Engineer: The target is a TlpA family protein disulfide reductase from Uliginosibacterium: MTQAGPEQADAALQKLLAREWPDVAGQPQPLARWRGQPLLINFWASWCGPCREEMPQLEAFAQDKARHGVQVLGLAWENPASAAAFLHETQVSYPVLVANGGVREILTALGNPAGGLPFSLLVDAGGRLQAVKLGAFRAGEVARLVAPHAEANGRNLK

The starting minibinder is: MKKLTKKDKEVIDLLIDMAEHPEKASNEGLREIEGHLYKLMKRNPELVAILFHLMADISTEDYEAAEEYKEKLKKVRA

In silico complex, binder last:
Amino acid sequence: MTQAGPEQADAALQKLLAREWPDVAGQPQPLARWRGQPLLINFWASWCGPCREEMPQLEAFAQDKARHGVQVLGLAWENPASAAAFLHETQVSYPVLVANGGVREILTALGNPAGGLPFSLLVDAGGRLQAVKLGAFRAGEVARLVAPHAEANGRNLK
Amino acid sequence: MKKLTKKDKEVIDLLIDMAEHPEKASNEGLREIEGHLYKLMKRNPELVAILFHLMADISTEDYEAAEEYKEKLKKVRA
Repeated sequence: MTQAGPEQADAALQKLLAREWPDVAGQPQPLARWRGQPLLINFWASWCGPCREEMPQLEAFAQDKARHGVQVLGLAWENPASAAAFLHETQVSYPVLVANGGVREILTALGNPAGGLPFSLLVDAGGRLQAVKLGAFRAGEVARLVAPHAEANGRNLK
Repeated sequence: MKKLTKKDKEVIDLLIDMAEHPEKASNEGLREIEGHLYKLMKRNPELVAILFHLMADISTEDYEAAEEYKEKLKKVRA
């Protein structure tokens, strides 16, 4: 049975934020541990070329968190072992969890029914959706997406 | 839908084979064909959902879910 609309999008986002997701070792981690601050949630997979191409920009952005106040969080849409193998060779400083169940419904409700990757969400500290980005960030685009919200929340963009 | 090239057909057949034979499937295999799958999707937008979902189902090892998209892709190939 199909369902669309803003209520389904909000319900899907709240389900995403309320769940436990496995880390790359397979251990369940509550996403709640990163709430209370703006989140940039990035859905990706190690087989996805454009996902890999944007990772240096995401990593640089994550390292600059003191300036903009936003927590980057990766959600790898693949099995934990595959994500772990890739991350063993490609280090990132931000947390990565594994989105291995129920993801299709969440992405559909958030405006990505084809399941295209990469797909990113900007969520404010109160759990409200601020922006989505389907497709890879071009140079500087992550910072531009976040800047209005980082300034509102963390004014010393140092 | 635009005419499938020989390479399109080869890559489609490899993706179907991964879905039918999970022991042969790997994320390394997906990485090897993913670039061409993107080219195929650009030329054939009606395949985008089929190909992304099938790649995701293979990479998450959800072969029950993969059945639907595998069968749709086989019809395209036929």

All structures and outcomes here are computed predictions, with no binding measured.

In the first round, do the binder mutations L30F and S59I reduce affinity?

Analyst: Yes, predicted affinity falls sharply, and no reliable pose emerges. L30 on helix 2 rests against target W47, while S59 on helix 3 hydrogen-bonds to target W47, W77 and N79. Larger side chains may crowd this area.

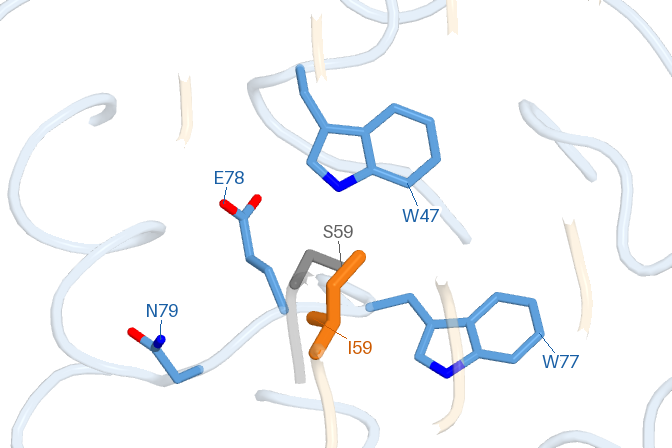
S59I near target W47, W77, E78 and N79, with the old side chain gray, the new orange and the target blue. In every panel, a dashed line is a polar contact in that particular model; some don't hold up in repeat predictions, and the text doesn't count them.

Engineer: Do D57E and S59H improve or worsen binding?

Analyst: They greatly worsen predicted binding, leaving the pose uncertain. D57 on helix 3 forms a salt bridge with target R104. Glutamate keeps the charge but reaches farther, and histidine adds bulk at 59; either could be responsible.

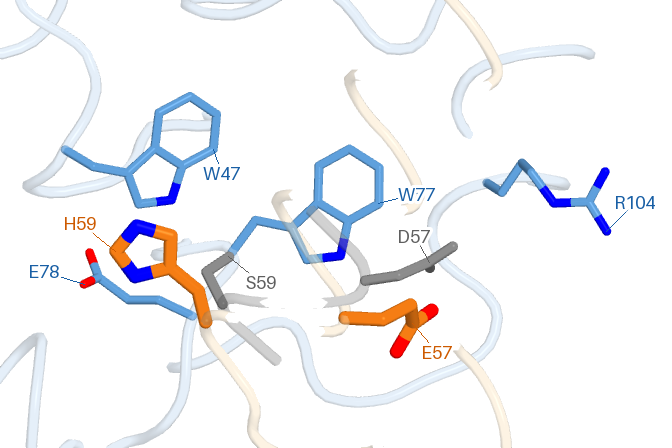
S59H and D57E near target W47, W77, E78 and R104.

Engineer: What is expected of H53E with A56S?

Analyst: Likely severe impairment, with no dependable pose. On helix 3, H53 hydrogen-bonds to target R104 and the P113 backbone, and A56 touches target W77. Losing the ring and adding polarity beside tryptophan may both hurt.

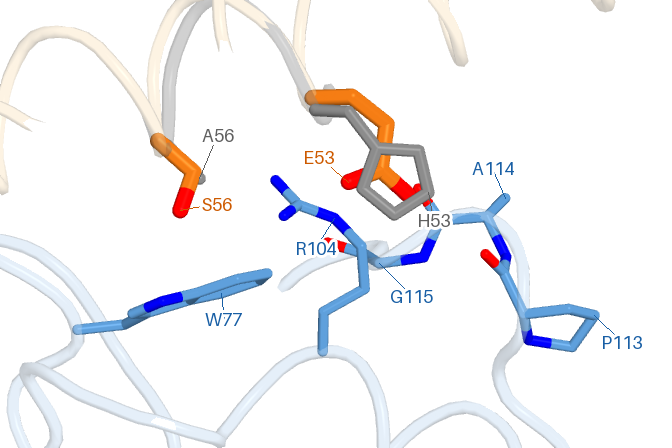
H53E and A56S, overlaid on the parent's pose, near target W77, R104 and P113.

Engineer: Would S59T with T60V outcompete the parent sequence?

Analyst: No, it is predicted to lose badly and has no convincing placement. Binder T60 lies against target W77 and E78. Valine removes its hydroxyl, while threonine at 59 adds a branch that may not fit.

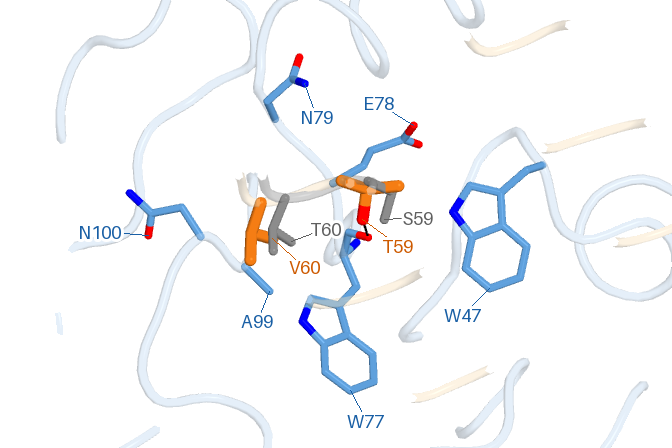
S59T and T60V near target W47, W77, E78 and N79.

Engineer: Do R31I and E61K reduce affinity?

Analyst: Yes, substantially, in the model. R31 on helix 2 spans target S46, W47 and R52; isoleucine reaches only W47. Binder loop position 61 still touches target N79, but binder N27 and Y38 lose hydrogen bonds. Arginine's reach may outweigh repulsion from target R52.

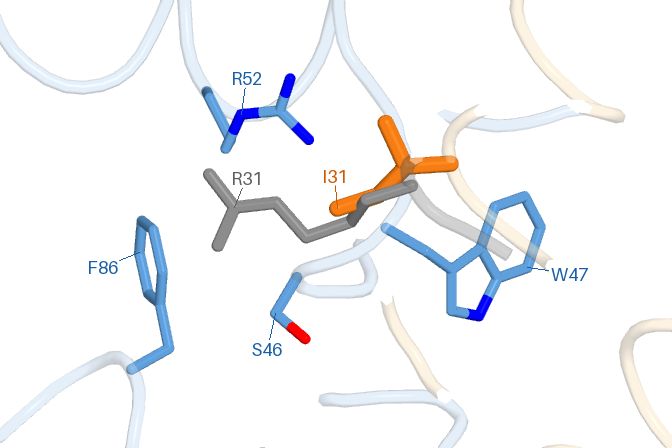
R31I near target S46, W47, R52 and F86.

Engineer: Are E34D and Y69F a help or a hindrance?

Analyst: A predicted help, so both carry forward. On helix 2, the shorter D34 still touches target W47 and C48 and hydrogen-bonds to the G49 backbone. On helix 4, Y69 grazes target R104, whereas F69 makes no lasting contact. Binder F52 gains contact with target A114, but Y38 disengages, so the contacts don't clearly explain the gain.

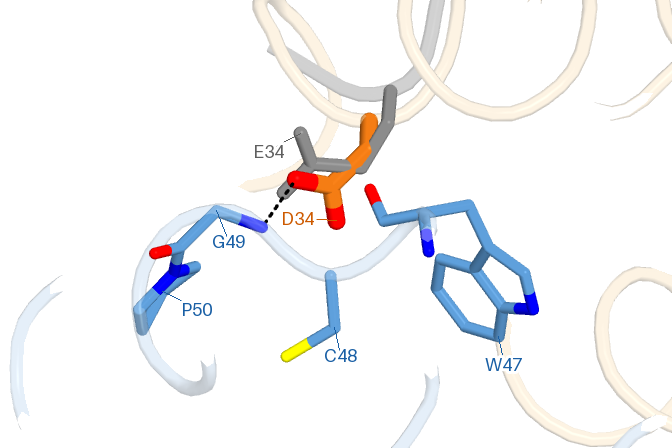
E34D near target W47, C48, G49 and P50.

Engineer: How should D17E, Y38P and S59A compare with the parent sequence?

Analyst: Binding likely improves, and this becomes the parent. Binder positions 17, on helix 1, and 38, on helix 2, have no stable target contact before or after. A59 gives up serine's hydrogen bonds to target W47 and W77, but stays against W47 and E78 and keeps its backbone bonds to N79. Small size seems more important than the hydroxyl, though credit cannot be divided.

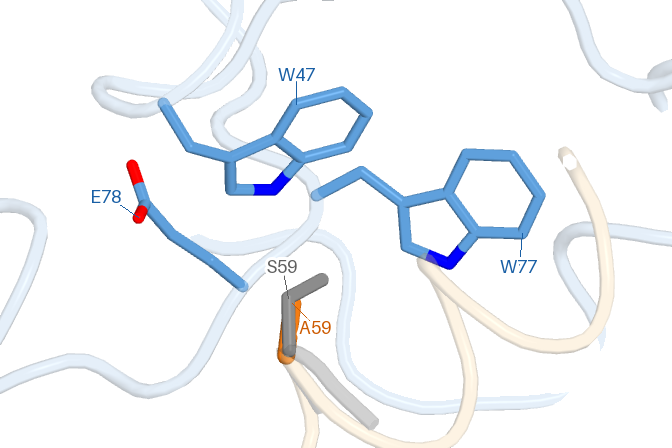
S59A near target W47, W77 and E78.

Engineer: Could F52Q with F69D outcompete that parent?

Analyst: No, it would plausibly lose. F52 on helix 3 covers the target's A114–G116 loop, which glutamine only brushes, and binder D69 makes no sustained contact. Reduced loop coverage may be the cost.

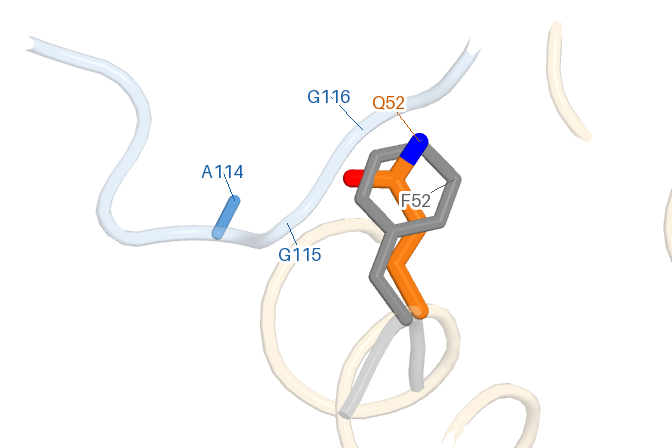
F52Q near target A114, G115 and G116.

Engineer: Do D34F and D57K weaken binding?

Analyst: Yes, the predicted loss is large, with no trustworthy pose. Phenylalanine cannot make aspartate's hydrogen bond to the target G49 backbone, and lysine puts positive charge opposite target R104.

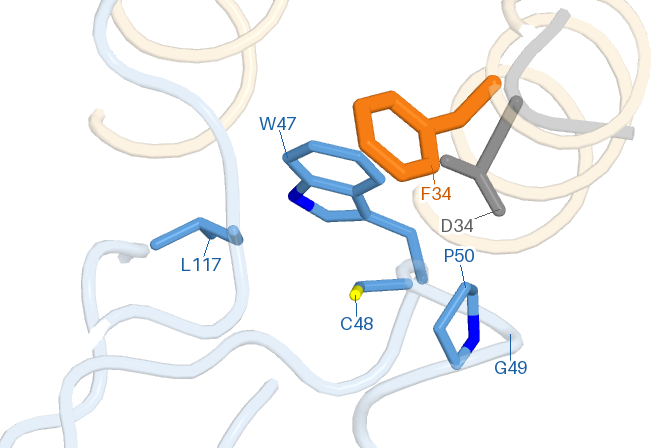
D34F, overlaid on the parent's pose, near target W47, C48 and G49.

Engineer: Do F52E and A59L improve or worsen things?

Analyst: Predicted binding worsens greatly, and the pose is unresolved. Glutamate replaces the ring covering the target's glycine loop with a charge, while leucine may overfill the space by target W47 and E78.

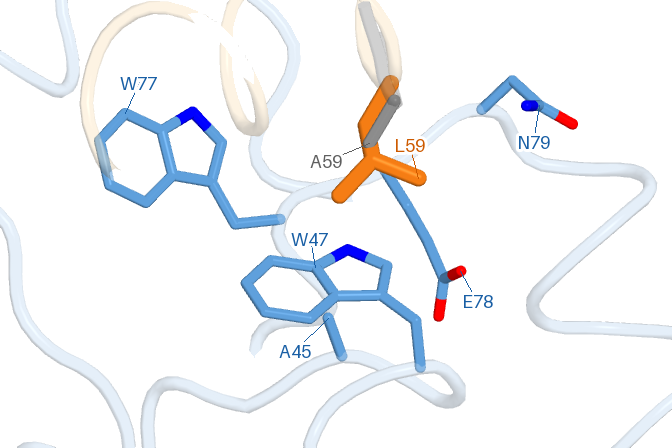
A59L, overlaid on the parent's pose, near target W47, E78 and N79.

Engineer: What is the forecast for R31E and H53E?

Analyst: Likely far weaker binding, without a credible pose. Glutamates might seem suited to target R52 and R104, but probably cannot reproduce binder R31's hydrogen bond to the target S46 backbone or binder H53's ring packing.

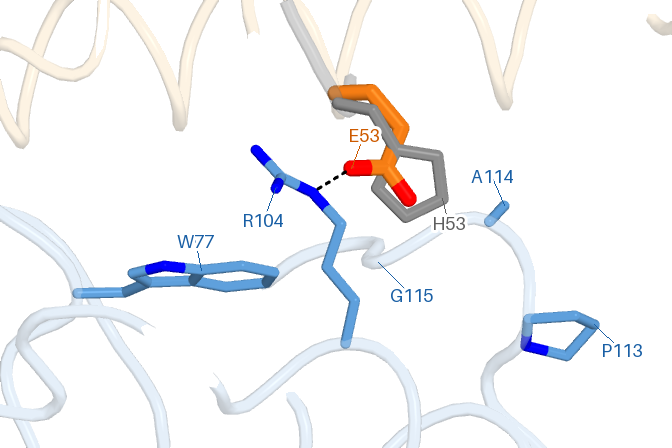
H53E near target W77, R104, P113 and A114.

Engineer: Would R31I, A56I and A59L together beat the parent sequence?

Analyst: No, they are expected to fall far behind, with no reliable placement. The binder's alanines sit against target W77 and W47, probably with little spare room, and isoleucine at 31 removes hydrogen-bonding capacity.

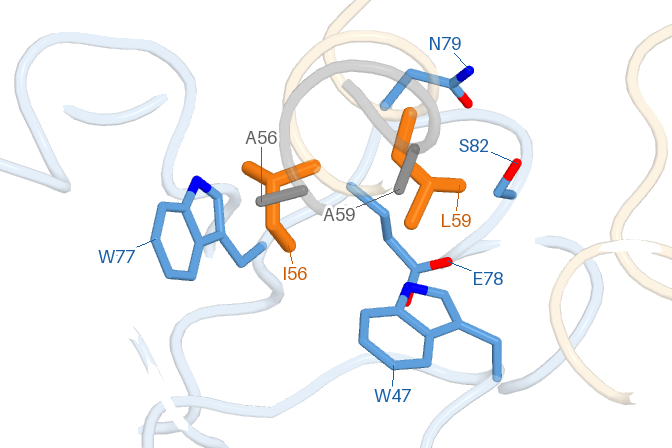
A59L and A56I near target W47, W77, E78 and N79.

Engineer: Do F52E and M55L lower affinity?

Analyst: Yes, by a wide predicted margin. L55 on helix 3 touches target W47 as methionine does. E52 retains target A114 but loses G115 and G116, and binder A49 loses A114. That points toward poorer loop coverage, without ruling out leucine.

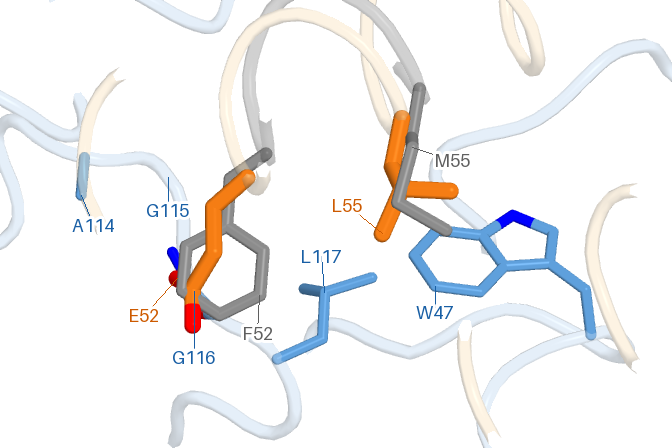
F52E and M55L near target W47, A114, G115 and G116.

Engineer: Which way do L30I and D57I move binding?

Analyst: Steeply downward in the prediction, with the pose in doubt. I57 cannot form a salt bridge with target R104, and I30's different branching may fit target W47 less well.

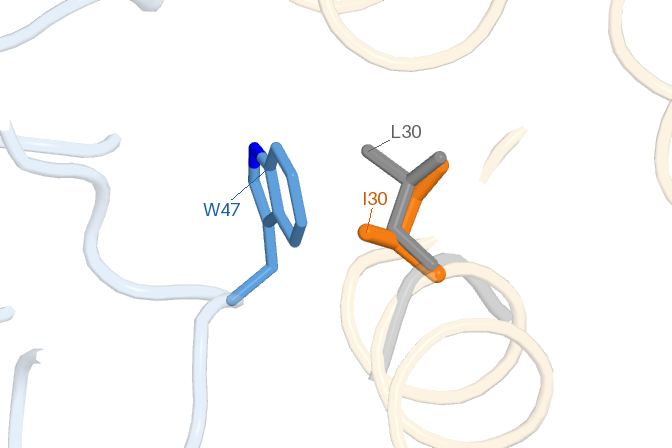
L30I, overlaid on the parent's pose, near target W47.

Engineer: What should we expect from R31E with T60G?

Analyst: Likely major impairment, and no settled pose. Glutamate shortens the binder's reach across target W47 and R52. Glycine removes the side chain touching target W77 and E78 and may loosen helix 3.

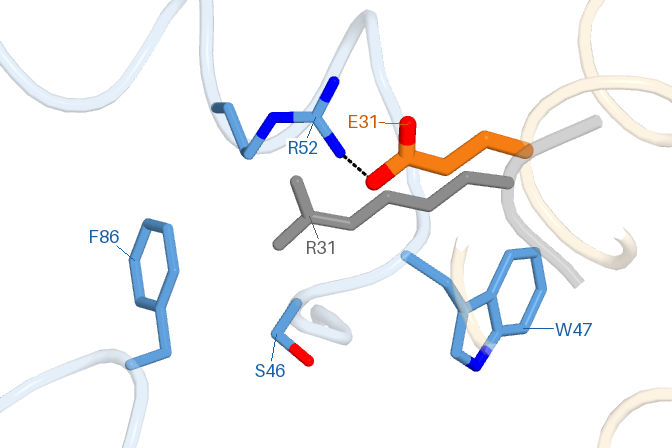
R31E near target S46, W47, R52 and F86.

Engineer: Would N27F with E61D win against the parent sequence?

Analyst: No, a heavy loss is predicted. On helix 2, F27 trades asparagine's hydrogen bond to target S46 for contact with W47. Binder D61 gains a hydrogen bond to target N79. The lost S46 bond may matter, but the contacts hardly explain so large a drop.

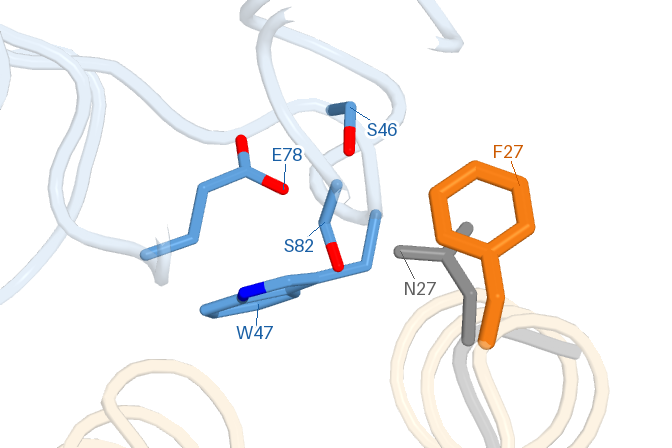
N27F near target S46, W47, E78 and S82.

Engineer: Do R31A, F52R and E61R reduce affinity?

Analyst: Yes, the modelled reduction is large. A31 keeps only target W47, R52 on the binder loses target G115, and R61 still touches target N79. The thinner contacts at 31 and 52 are plausible causes.

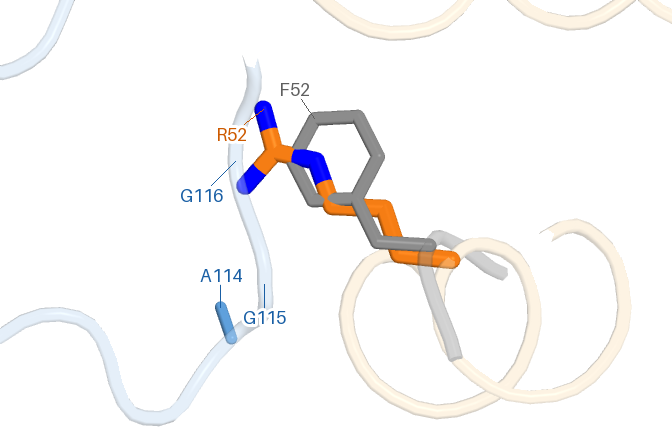
F52R near target A114, G115 and G116.

Engineer: Do F52N and H53Y improve or worsen binding?

Analyst: They improve predicted binding, and both are kept. N52 covers less of the target loop but hydrogen-bonds to the A114 backbone. Y53 gives up histidine's hydrogen bonds to target R104, yet packs against W77, R104 and P113–G115, bonding to the P113 and G115 backbones. Binder E68 gains a salt bridge to target R104, and F69 now leans on it. Tyrosine may supply the coverage phenylalanine gives up, though neither mutation appears alone.

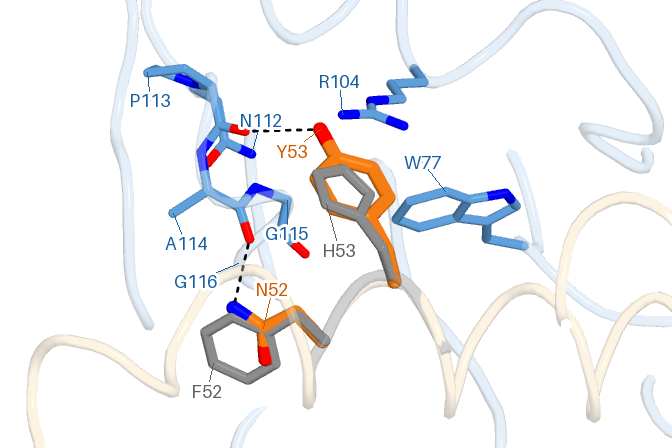
H53Y and F52N near target W77, R104, P113, A114 and G115.

Engineer: Which design is best overall?

Analyst: That one, carrying D17E, E34D, Y38P, F52N, H53Y, S59A and Y69F. It is predicted to bind far better than the start, with a confidently modelled interface: MKKLTKKDKEVIDLLIEMAEHPEKASNEGLREIDGHLPKLMKRNPELVAILNYLMADIATEDYEAAEEFKEKLKKVRA

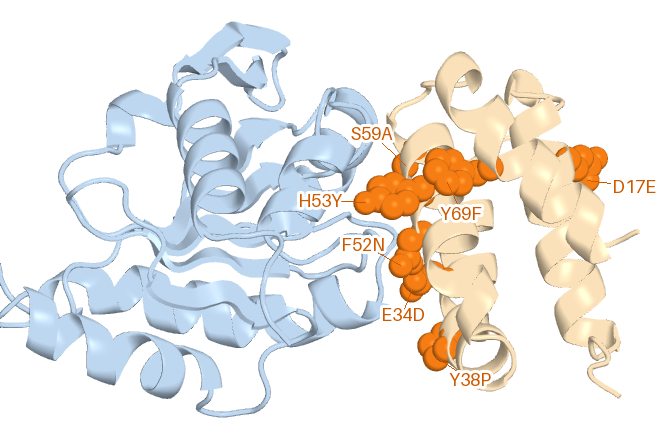
The final complex, target pale blue and binder pale orange, with changed side chains as orange spheres.

Engineer: What does this target want from a binder?

Analyst: The predictions favor surrounding target W47 with binder L30, R31, D34, M55 and A59. Hydrogen bonds anchor helix 2, from N27 and R31 to target S46 and from D34 to the target G49 backbone. Beside target W77–N79, they favor small residues at binder 56 and 59, with threonine at 60. The target's P113–G116 loop suits an aromatic ring and partners for its backbone, supplied by Y53 with N52. Target R104 suits nearby acids, D57 and E68.

They discourage bulk or branching at binder 59, charge at 52, glutamate at 53, and replacing R31 or D57. Because mutations always come in combination, each of these preferences remains an inference.